A lysine carried on a helix stands out among the leucines and alanines of this site, which lies on a helix-turn-helix domain protein from Coriobacterium glomerans. The binder is a nanobody. All structures and changes in binding described here come from computation, not measurement.

Target: MRALTSHGLGAQPNIVPTKFSLTFTETLRALMDAKGLRQVDLQSELISKAYLSKLLRGNIKEPTWRRACAMIDALGISLDEFRALQLQGGLPR

Starting nanobody: QVQLVESGGSLVQPGGSLRLSCAASGRTSSILVVGWFRQAPGKEREFVAAIDLVFGRANYADSAKGRFTLSRDNTKNTVYLQMNSLKPDDTAVYYCAASTSVVLSTRPESYDYWGQGTQVTVSS

The predicted pose of the binder on its target:
Amino acid sequence: MRALTSHGLGAQPNIVPTKFSLTFTETLRALMDAKGLRQVDLQSELISKAYLSKLLRGNIKEPTWRRACAMIDALGISLDEFRALQLQGGLPR
Amino acid sequence: QVQLVESGGSLVQPGGSLRLSCAASGRTSSILVVGWFRQAPGKEREFVAAIDLVFGRANYADSAKGRFTLSRDNTKNTVYLQMNSLKPDDTAVYYCAASTSVVLSTRPESYDYWGQGTQVTVSS
């Protein structure tokens, strides 16, 4: 049941832009803090110390897909759960 | 594989307090939510409370609101259920459960791992 199917301006297809409440970095930090992980725990061939420093300082706004996947794998959660946390849509205010 | 172990259940008088612990071990990195359920003799297992391990958001059953408080210590992989103002109706076996989903579900079937249970008895 979808109580919100308020009419749109003309019937738009079901294309909804993704609206993240958190940036990749904010989500990454929250998970690192919750799991007690340090930067060294995320490092790999793709993810250097220098890269992580730039990302965490905000000098890199969004990682590439390959780098995002590598960091999420190191966190030990699925891509779907990372995305859900980033959306904050599973946690009401 | 995740193992959950509850502790802290005991006999208490009405109006008393107990703190239950749920300690997780094994491959805990995928766990995002911990919930507490209880089952009294002759009744179905019912939801008590759940907490997410990332932001600390909690969901409480109506019977628990105002009396029970969830907290977590991620450094010890442990979730606590502080139970105050206990009533005879709170007598049950209390189970902790863990989920890989971010949803603070009230349904037992949404939880992937279960502890063995700890007995709480509220009686004078």
């Amino acid at each position: 049941m979808r109580a919100l199917t308020s009419h749109g301006l003309g019937a738009q297809p079901n294309i909804v832009p993704t609206k993240f409440s958190l940036t990749f970095t904010e989500t990454l930090r929250a998970l690192m803090d919750a799991k007690g992980l340090r930067q060294v725990d995320l490092q790999s061939e793709l993810i250097s110390k220098a890269y992580l420093s730039k990302l965490l300082r905000g000098n890199i706004k969004e990682p590439t897909w390959r780098r995002a996947c590598a960091m999420i794998d190191a966190l030990g959660i699925s891509l779907d759960e990372f995305r859900a946390l980033q959306l904050q849509g599973g946690l009401p205010r | 594989q995740v193992q959950l172990v509850e502790s802290g259940g005991s006999l208490v008088q009405p109006g008393g307090s107990l703190r239950l612990s749920c300690a997780a071990s094994g491959r805990t990195s995928s766990i995002l939510v911990v919930g507490w359920f209880r089952q009294a003799p002759g009744k179905e297992r019912e939801f008590v409370a759940a907490i997410d391990l990332v932001f600390g958001r909690a969901n409480y059953a109506d019977s628990a609101k105002g009396r029970f408080t969830l907290s977590r210590d991620n450094t010890k992989n442990t979730v606590y259920l502080q139970m105050n103002s206990l009533k005879p109706d709170d007598t049950a076996v209390y189970y902790c459960a863990a989920s890989t989903s971010v949803v603070l579900s009230t349904r037992p079937e949404s939880y992937d791992y279960w502890g063995q249970g700890t007995q709480v008895t509220v009686s004078s």

Numbering runs sequentially along each chain rather than by an antibody scheme. Residues belong to the binder unless marked as the target's. Each candidate mutates the incumbent, the best design so far, and is compared with it.

## Candidate 1

Problem: What happens when R57I removes a positive charge from CDR2?

Solution: The mutation is predicted to be neutral, and the starting design stays. Arginine lies against target L91, whereas isoleucine lies against target R93. The charge seems dispensable.

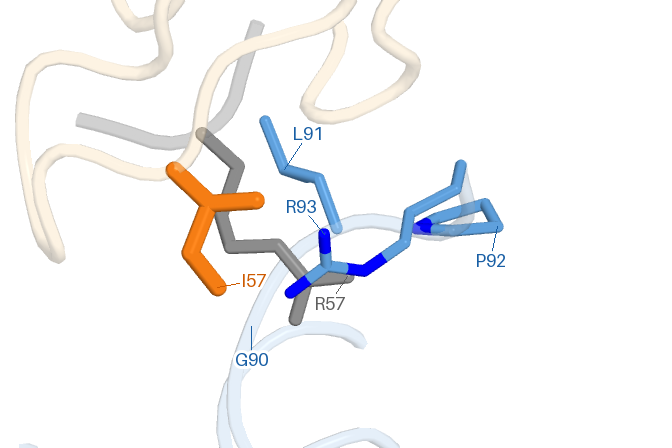
R57I near target L91 and R93, with the old side chain gray, the new one orange and target residues blue. Here and below, any dashes link polar atoms that lie close in one sampled model; the discussion ignores those that don't recur across predictions.

## Candidate 2

Problem: How do S29G in CDR1, L53Q in CDR2 and L104I in CDR3 fare together?

Solution: Predicted affinity is lower, so they are dropped. In the incumbent, the S29 backbone hydrogen-bonds to target K35, while L53 and L104 graze target A34 and L91 respectively. The candidate has no reliable pose, and no single mutation can be blamed.

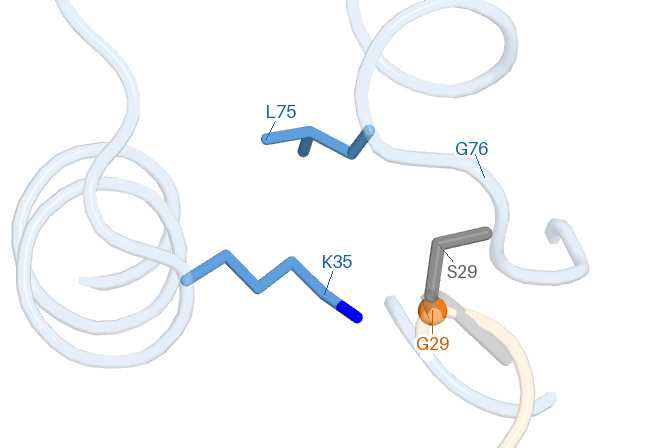
S29G, overlaid on the earlier pose, near target K35, L75 and G76.

## Candidate 3

Problem: Does the CDR3 hydroxyl removed by S101A matter?

Solution: Predicted binding is essentially unchanged, and the incumbent stands. Both side chains only brush target E81, which suggests the hydroxyl contributes little. Elsewhere, L32 picks up contact with target I77.

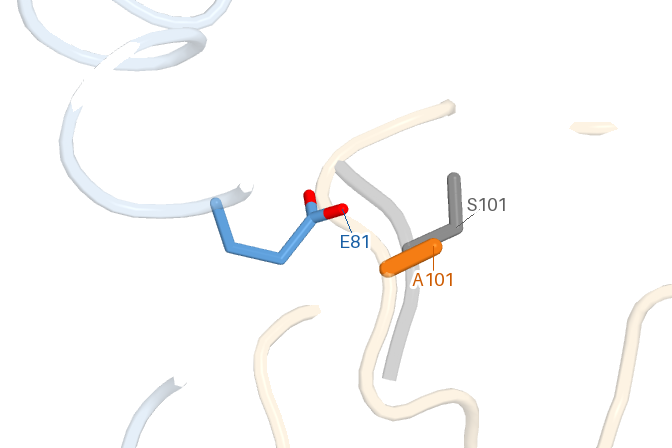
S101A beside target E81.

## Candidate 4

Problem: What does a longer hydrophobic side chain, V102M, do in CDR3?

Solution: It is predicted to be deleterious and is discarded. Valine rests on target L85 while its backbone hydrogen-bonds to target E81. With methionine the pose is uncertain, perhaps because its length disturbs that close approach.

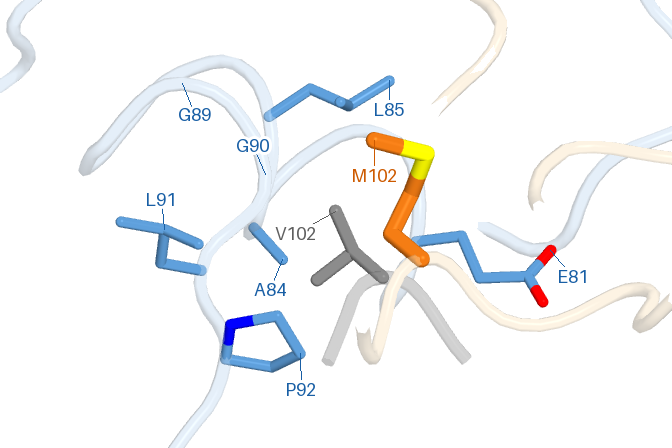
V102M with target E81, A84 and L85.

## Candidate 5

Problem: How does S29L, a swap from polar to hydrophobic in CDR1, affect binding?

Solution: It brings a predicted gain and becomes the incumbent. Leucine keeps the backbone hydrogen bond to target K35 and adds packing against target K35 and L37. Lysine's long hydrocarbon stem can pair with a nonpolar side chain, which probably explains the benefit. The I31 backbone now also bonds to target K35, and L32 meets target I77.

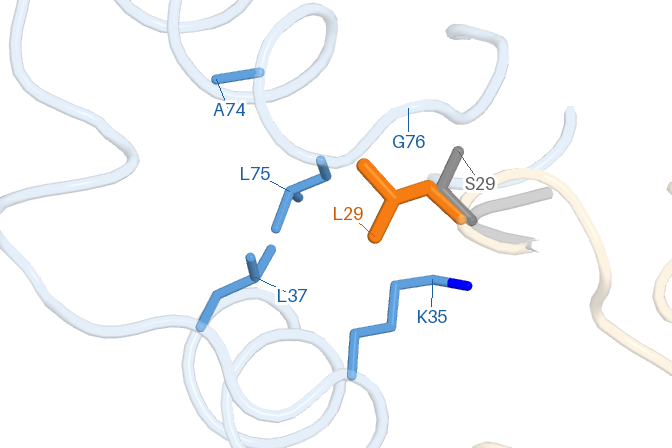
S29L with target K35, L37 and L75.

## Candidate 6

Problem: What follows from two tyrosines, L32Y and R57Y, together with V102A?

Solution: A large predicted loss rules them out. In the incumbent, L32 sits against target I77 and E81, R57 skims the target's tail, and V102 holds target E81 and L85. No dependable pose remains. Crowding at 32 or lost packing at 102 is plausible, but the effects cannot be separated.

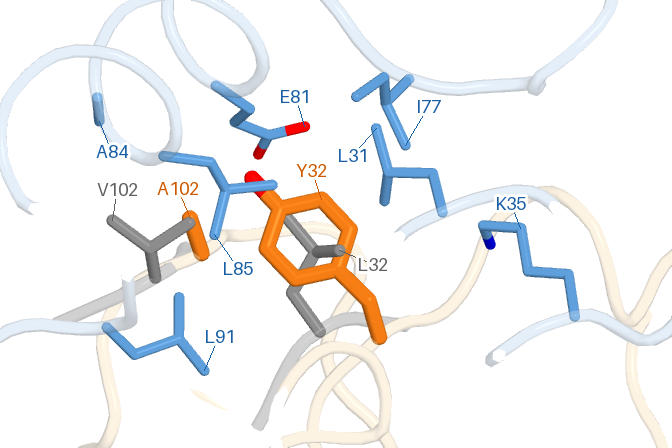
L32Y and V102A near target I77, E81 and L85.

## Candidate 7

Problem: What does leucine do one position further along CDR1, in S30L?

Solution: Predicted affinity falls, and serine stays. Serine lightly touches target K35, G76 and I77, whereas leucine grazes only target G76. The larger side chain apparently finds nothing to pack against.

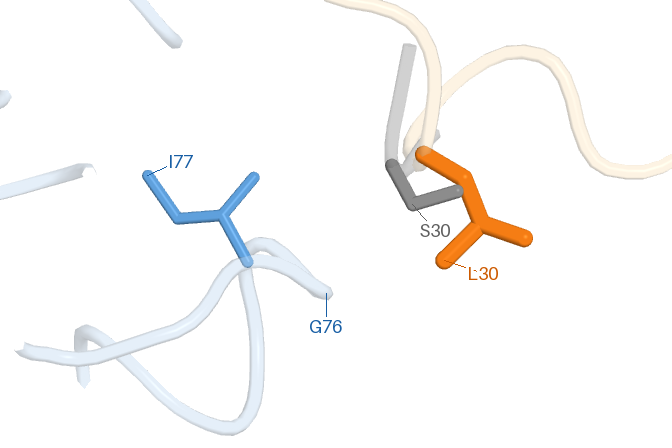
S30L beside target G76 and I77.

## Candidate 8

Problem: How does CDR3 respond to V102P?

Solution: The mutation is predicted to be strongly deleterious and is set aside. Proline lacks a backbone NH, so it cannot donate the hydrogen bond valine makes to target E81. That may be why no convincing pose emerges in this background.

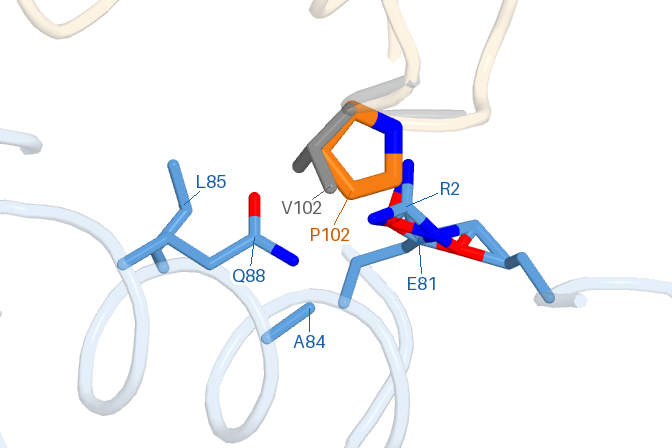
V102P, overlaid on the earlier pose, near target E81, A84, L85 and Q88.

## Candidate 9

Problem: What is the effect of a negative charge in CDR1, from S30D?

Solution: Predicted affinity is far lower, and the incumbent remains. Serine's light contacts give way to an unsettled pose, even with positive target K35 nearby. Since leucine also fares poorly, this spot may prefer a small, uncharged residue.

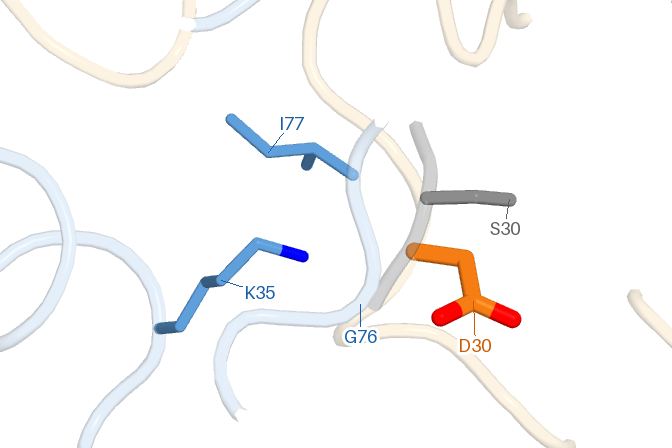
S30D near target K35, G76 and I77.

## Candidate 10

Problem: How do I31L in CDR1, R57I in CDR2 and T100K in CDR3 combine?

Solution: The set is predicted to be beneficial, and all three carry forward. L31 keeps the backbone bond to target K35, I57 skims target L91 and R93, and K100, like threonine, only brushes target E81. V54 loses its packing on target L31. Lysine might attract the glutamate, but these contacts do not explain the gain, and no mutation can be credited individually.

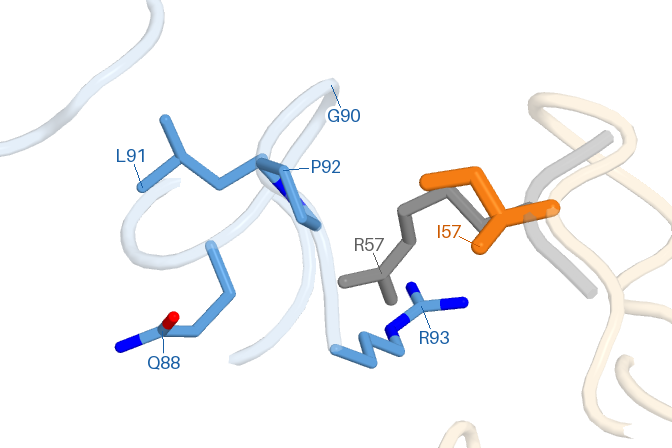
R57I near target Q88, L91, P92 and R93.

## Candidate 11

Problem: What does an aromatic ring at binder position 31, L31Y, change?

Solution: The result is a large predicted loss, so leucine is retained. This position bonds to target K35 through its backbone, and with tyrosine the pose becomes unreliable. The ring may distort CDR1, though the contacts offer no direct explanation.

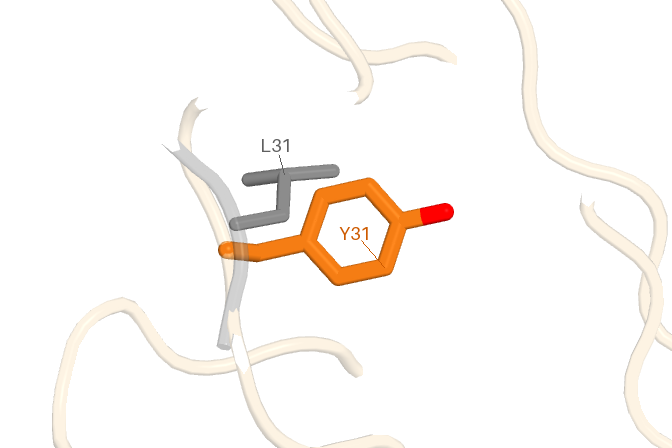
L31Y, with no target residue close enough to draw.

## Candidate 12

Problem: What comes of D52Q, which trades a CDR2 acid for a longer amide?

Solution: Predicted affinity is higher, making this the new incumbent. Aspartate has no stable target contact, but glutamine hydrogen-bonds to target Q88, probably helped by its extra reach. Packing also spreads: V54 gains target L31 and A34, and V102 gains target A84.

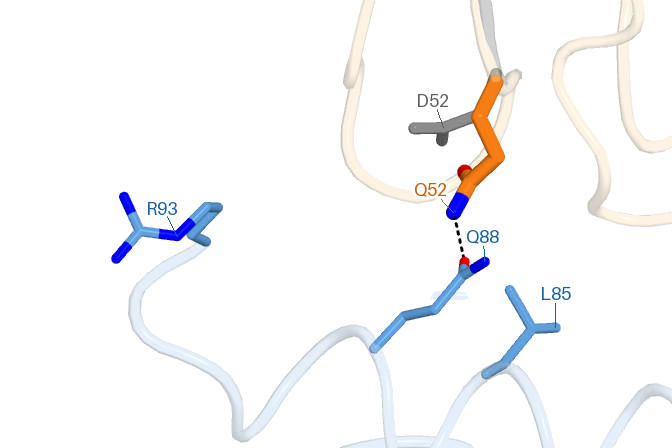
D52Q with target L85, Q88 and R93.

## Candidate 13

Problem: How does V102P behave alongside V34M in CDR1 and A58T in CDR2?

Solution: The combination is predicted to be neutral and is not adopted. Positions 34 and 58 have no lasting target contact before or after. Proline loses the hydrogen bond to target E81, but packs against target E81 and L85, and its backbone bonds to target Q88. L32 also reaches target L85, and framework N74 bonds to the backbone of target A34. These contacts may compensate, so proline's cost evidently depends on the surrounding sequence.

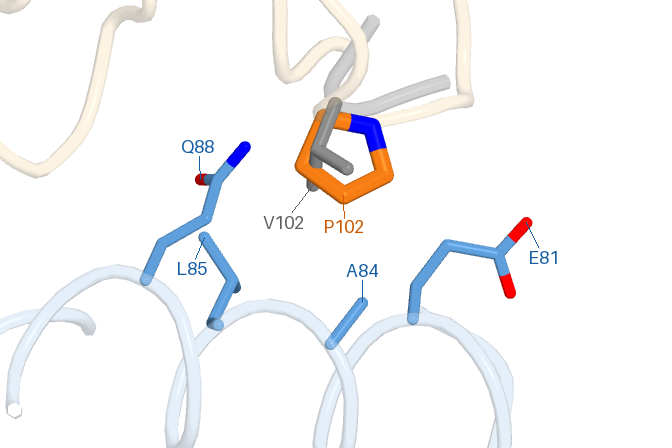
V102P with target E81, A84, L85 and Q88.

## Candidate 14

Problem: What happens when V54E places an acid in CDR2?

Solution: Predicted affinity drops sharply, and valine is kept. It nestles among target A30, L31, A34 and L85, while glutamate yields no trustworthy pose. Burying a charge in this nonpolar patch is the likely cost.

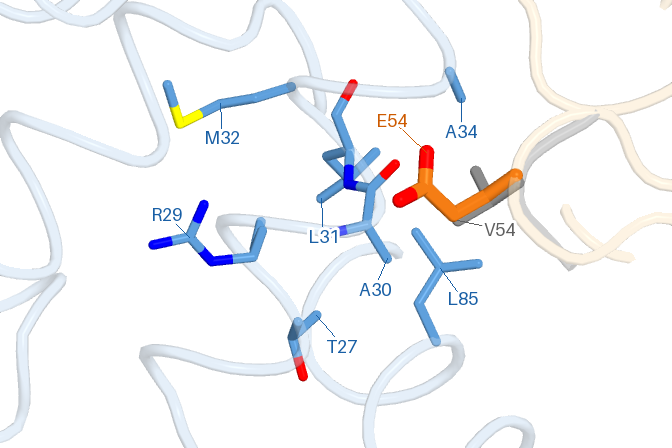
V54E, overlaid on the earlier pose, near target A30, L31, A34 and L85.

## Candidate 15

Problem: What do three conservative mutations, L31V and L32I in CDR1 and F55Y in CDR2, add up to?

Solution: They give a large predicted loss and are rejected. V31 still bonds to target K35, and I32 adds target L85 to its neighbors. Y55 keeps target L22, L85 and G89, leaves target A30, reaches target Q88 and R93, and hydrogen-bonds to the backbone of target L85. N74 also bonds to target A34. The contacts do not account for the loss, and a busier interface need not score better.

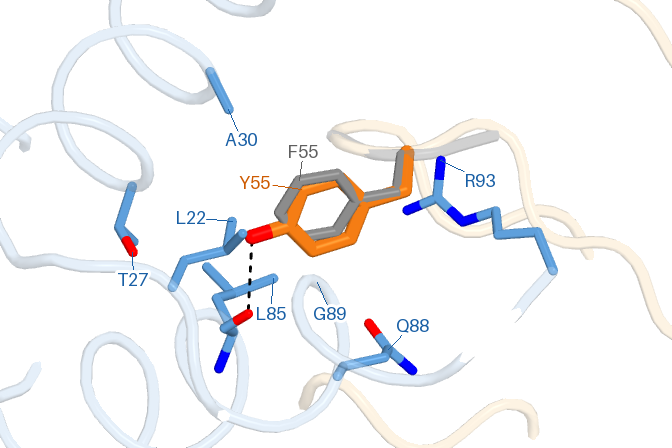
F55Y with target L22, A30, L85, Q88, G89 and R93.

## Candidate 16

Problem: What does A58T do by itself?

Solution: It makes no appreciable predicted difference, and the incumbent stays. Neither alanine nor threonine steadily touches the target at this CDR2 position.

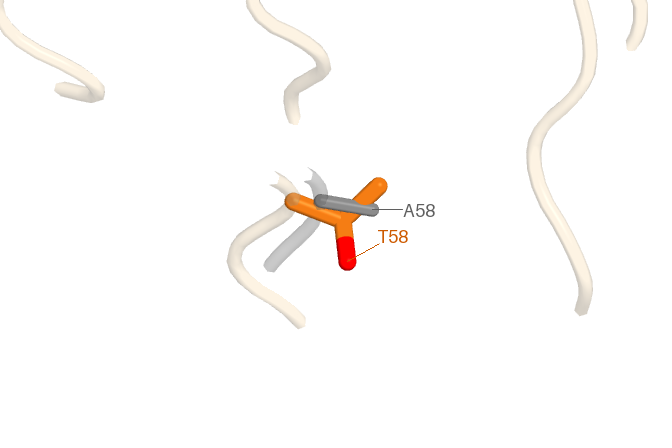
A58T, with no target residue close enough to draw.

## What the target wants

The best design is candidate 12, carrying S29L, I31L, D52Q, R57I and T100K. Its predicted affinity is far higher than at the start, with moderate confidence in the modelled interface.

Final nanobody: QVQLVESGGSLVQPGGSLRLSCAASGRTLSLLVVGWFRQAPGKEREFVAAIQLVFGIANYADSAKGRFTLSRDNTKNTVYLQMNSLKPDDTAVYYCAASKSVVLSTRPESYDYWGQGTQVTVSS

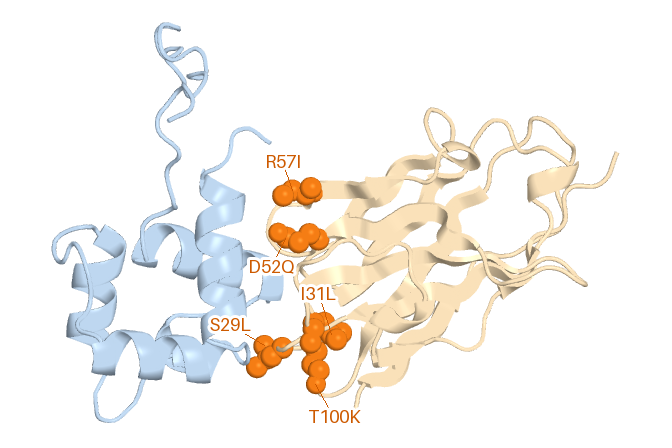
The final complex, with the target pale blue, the binder pale orange and the mutated side chains as orange spheres.

The predictions favor a CDR1 that holds target K35 through the backbone at 29 and 31, with leucine at 29 packing against target K35 and L37, and L32 against target I77 and E81. In CDR2, they favor nonpolar V54 and F55 on the patch around target A30 and L85, plus glutamine at 52 to reach target Q88. In CDR3, compact V102 packs on the helix bearing target L85 while its backbone bonds to target E81.

The tested changes at 57, 58 and 101 matter little alone. The predictions disfavor leucine or aspartate at 30, tyrosine at 31, glutamate at 54 and methionine at 102, where proline is tolerated only in some backgrounds.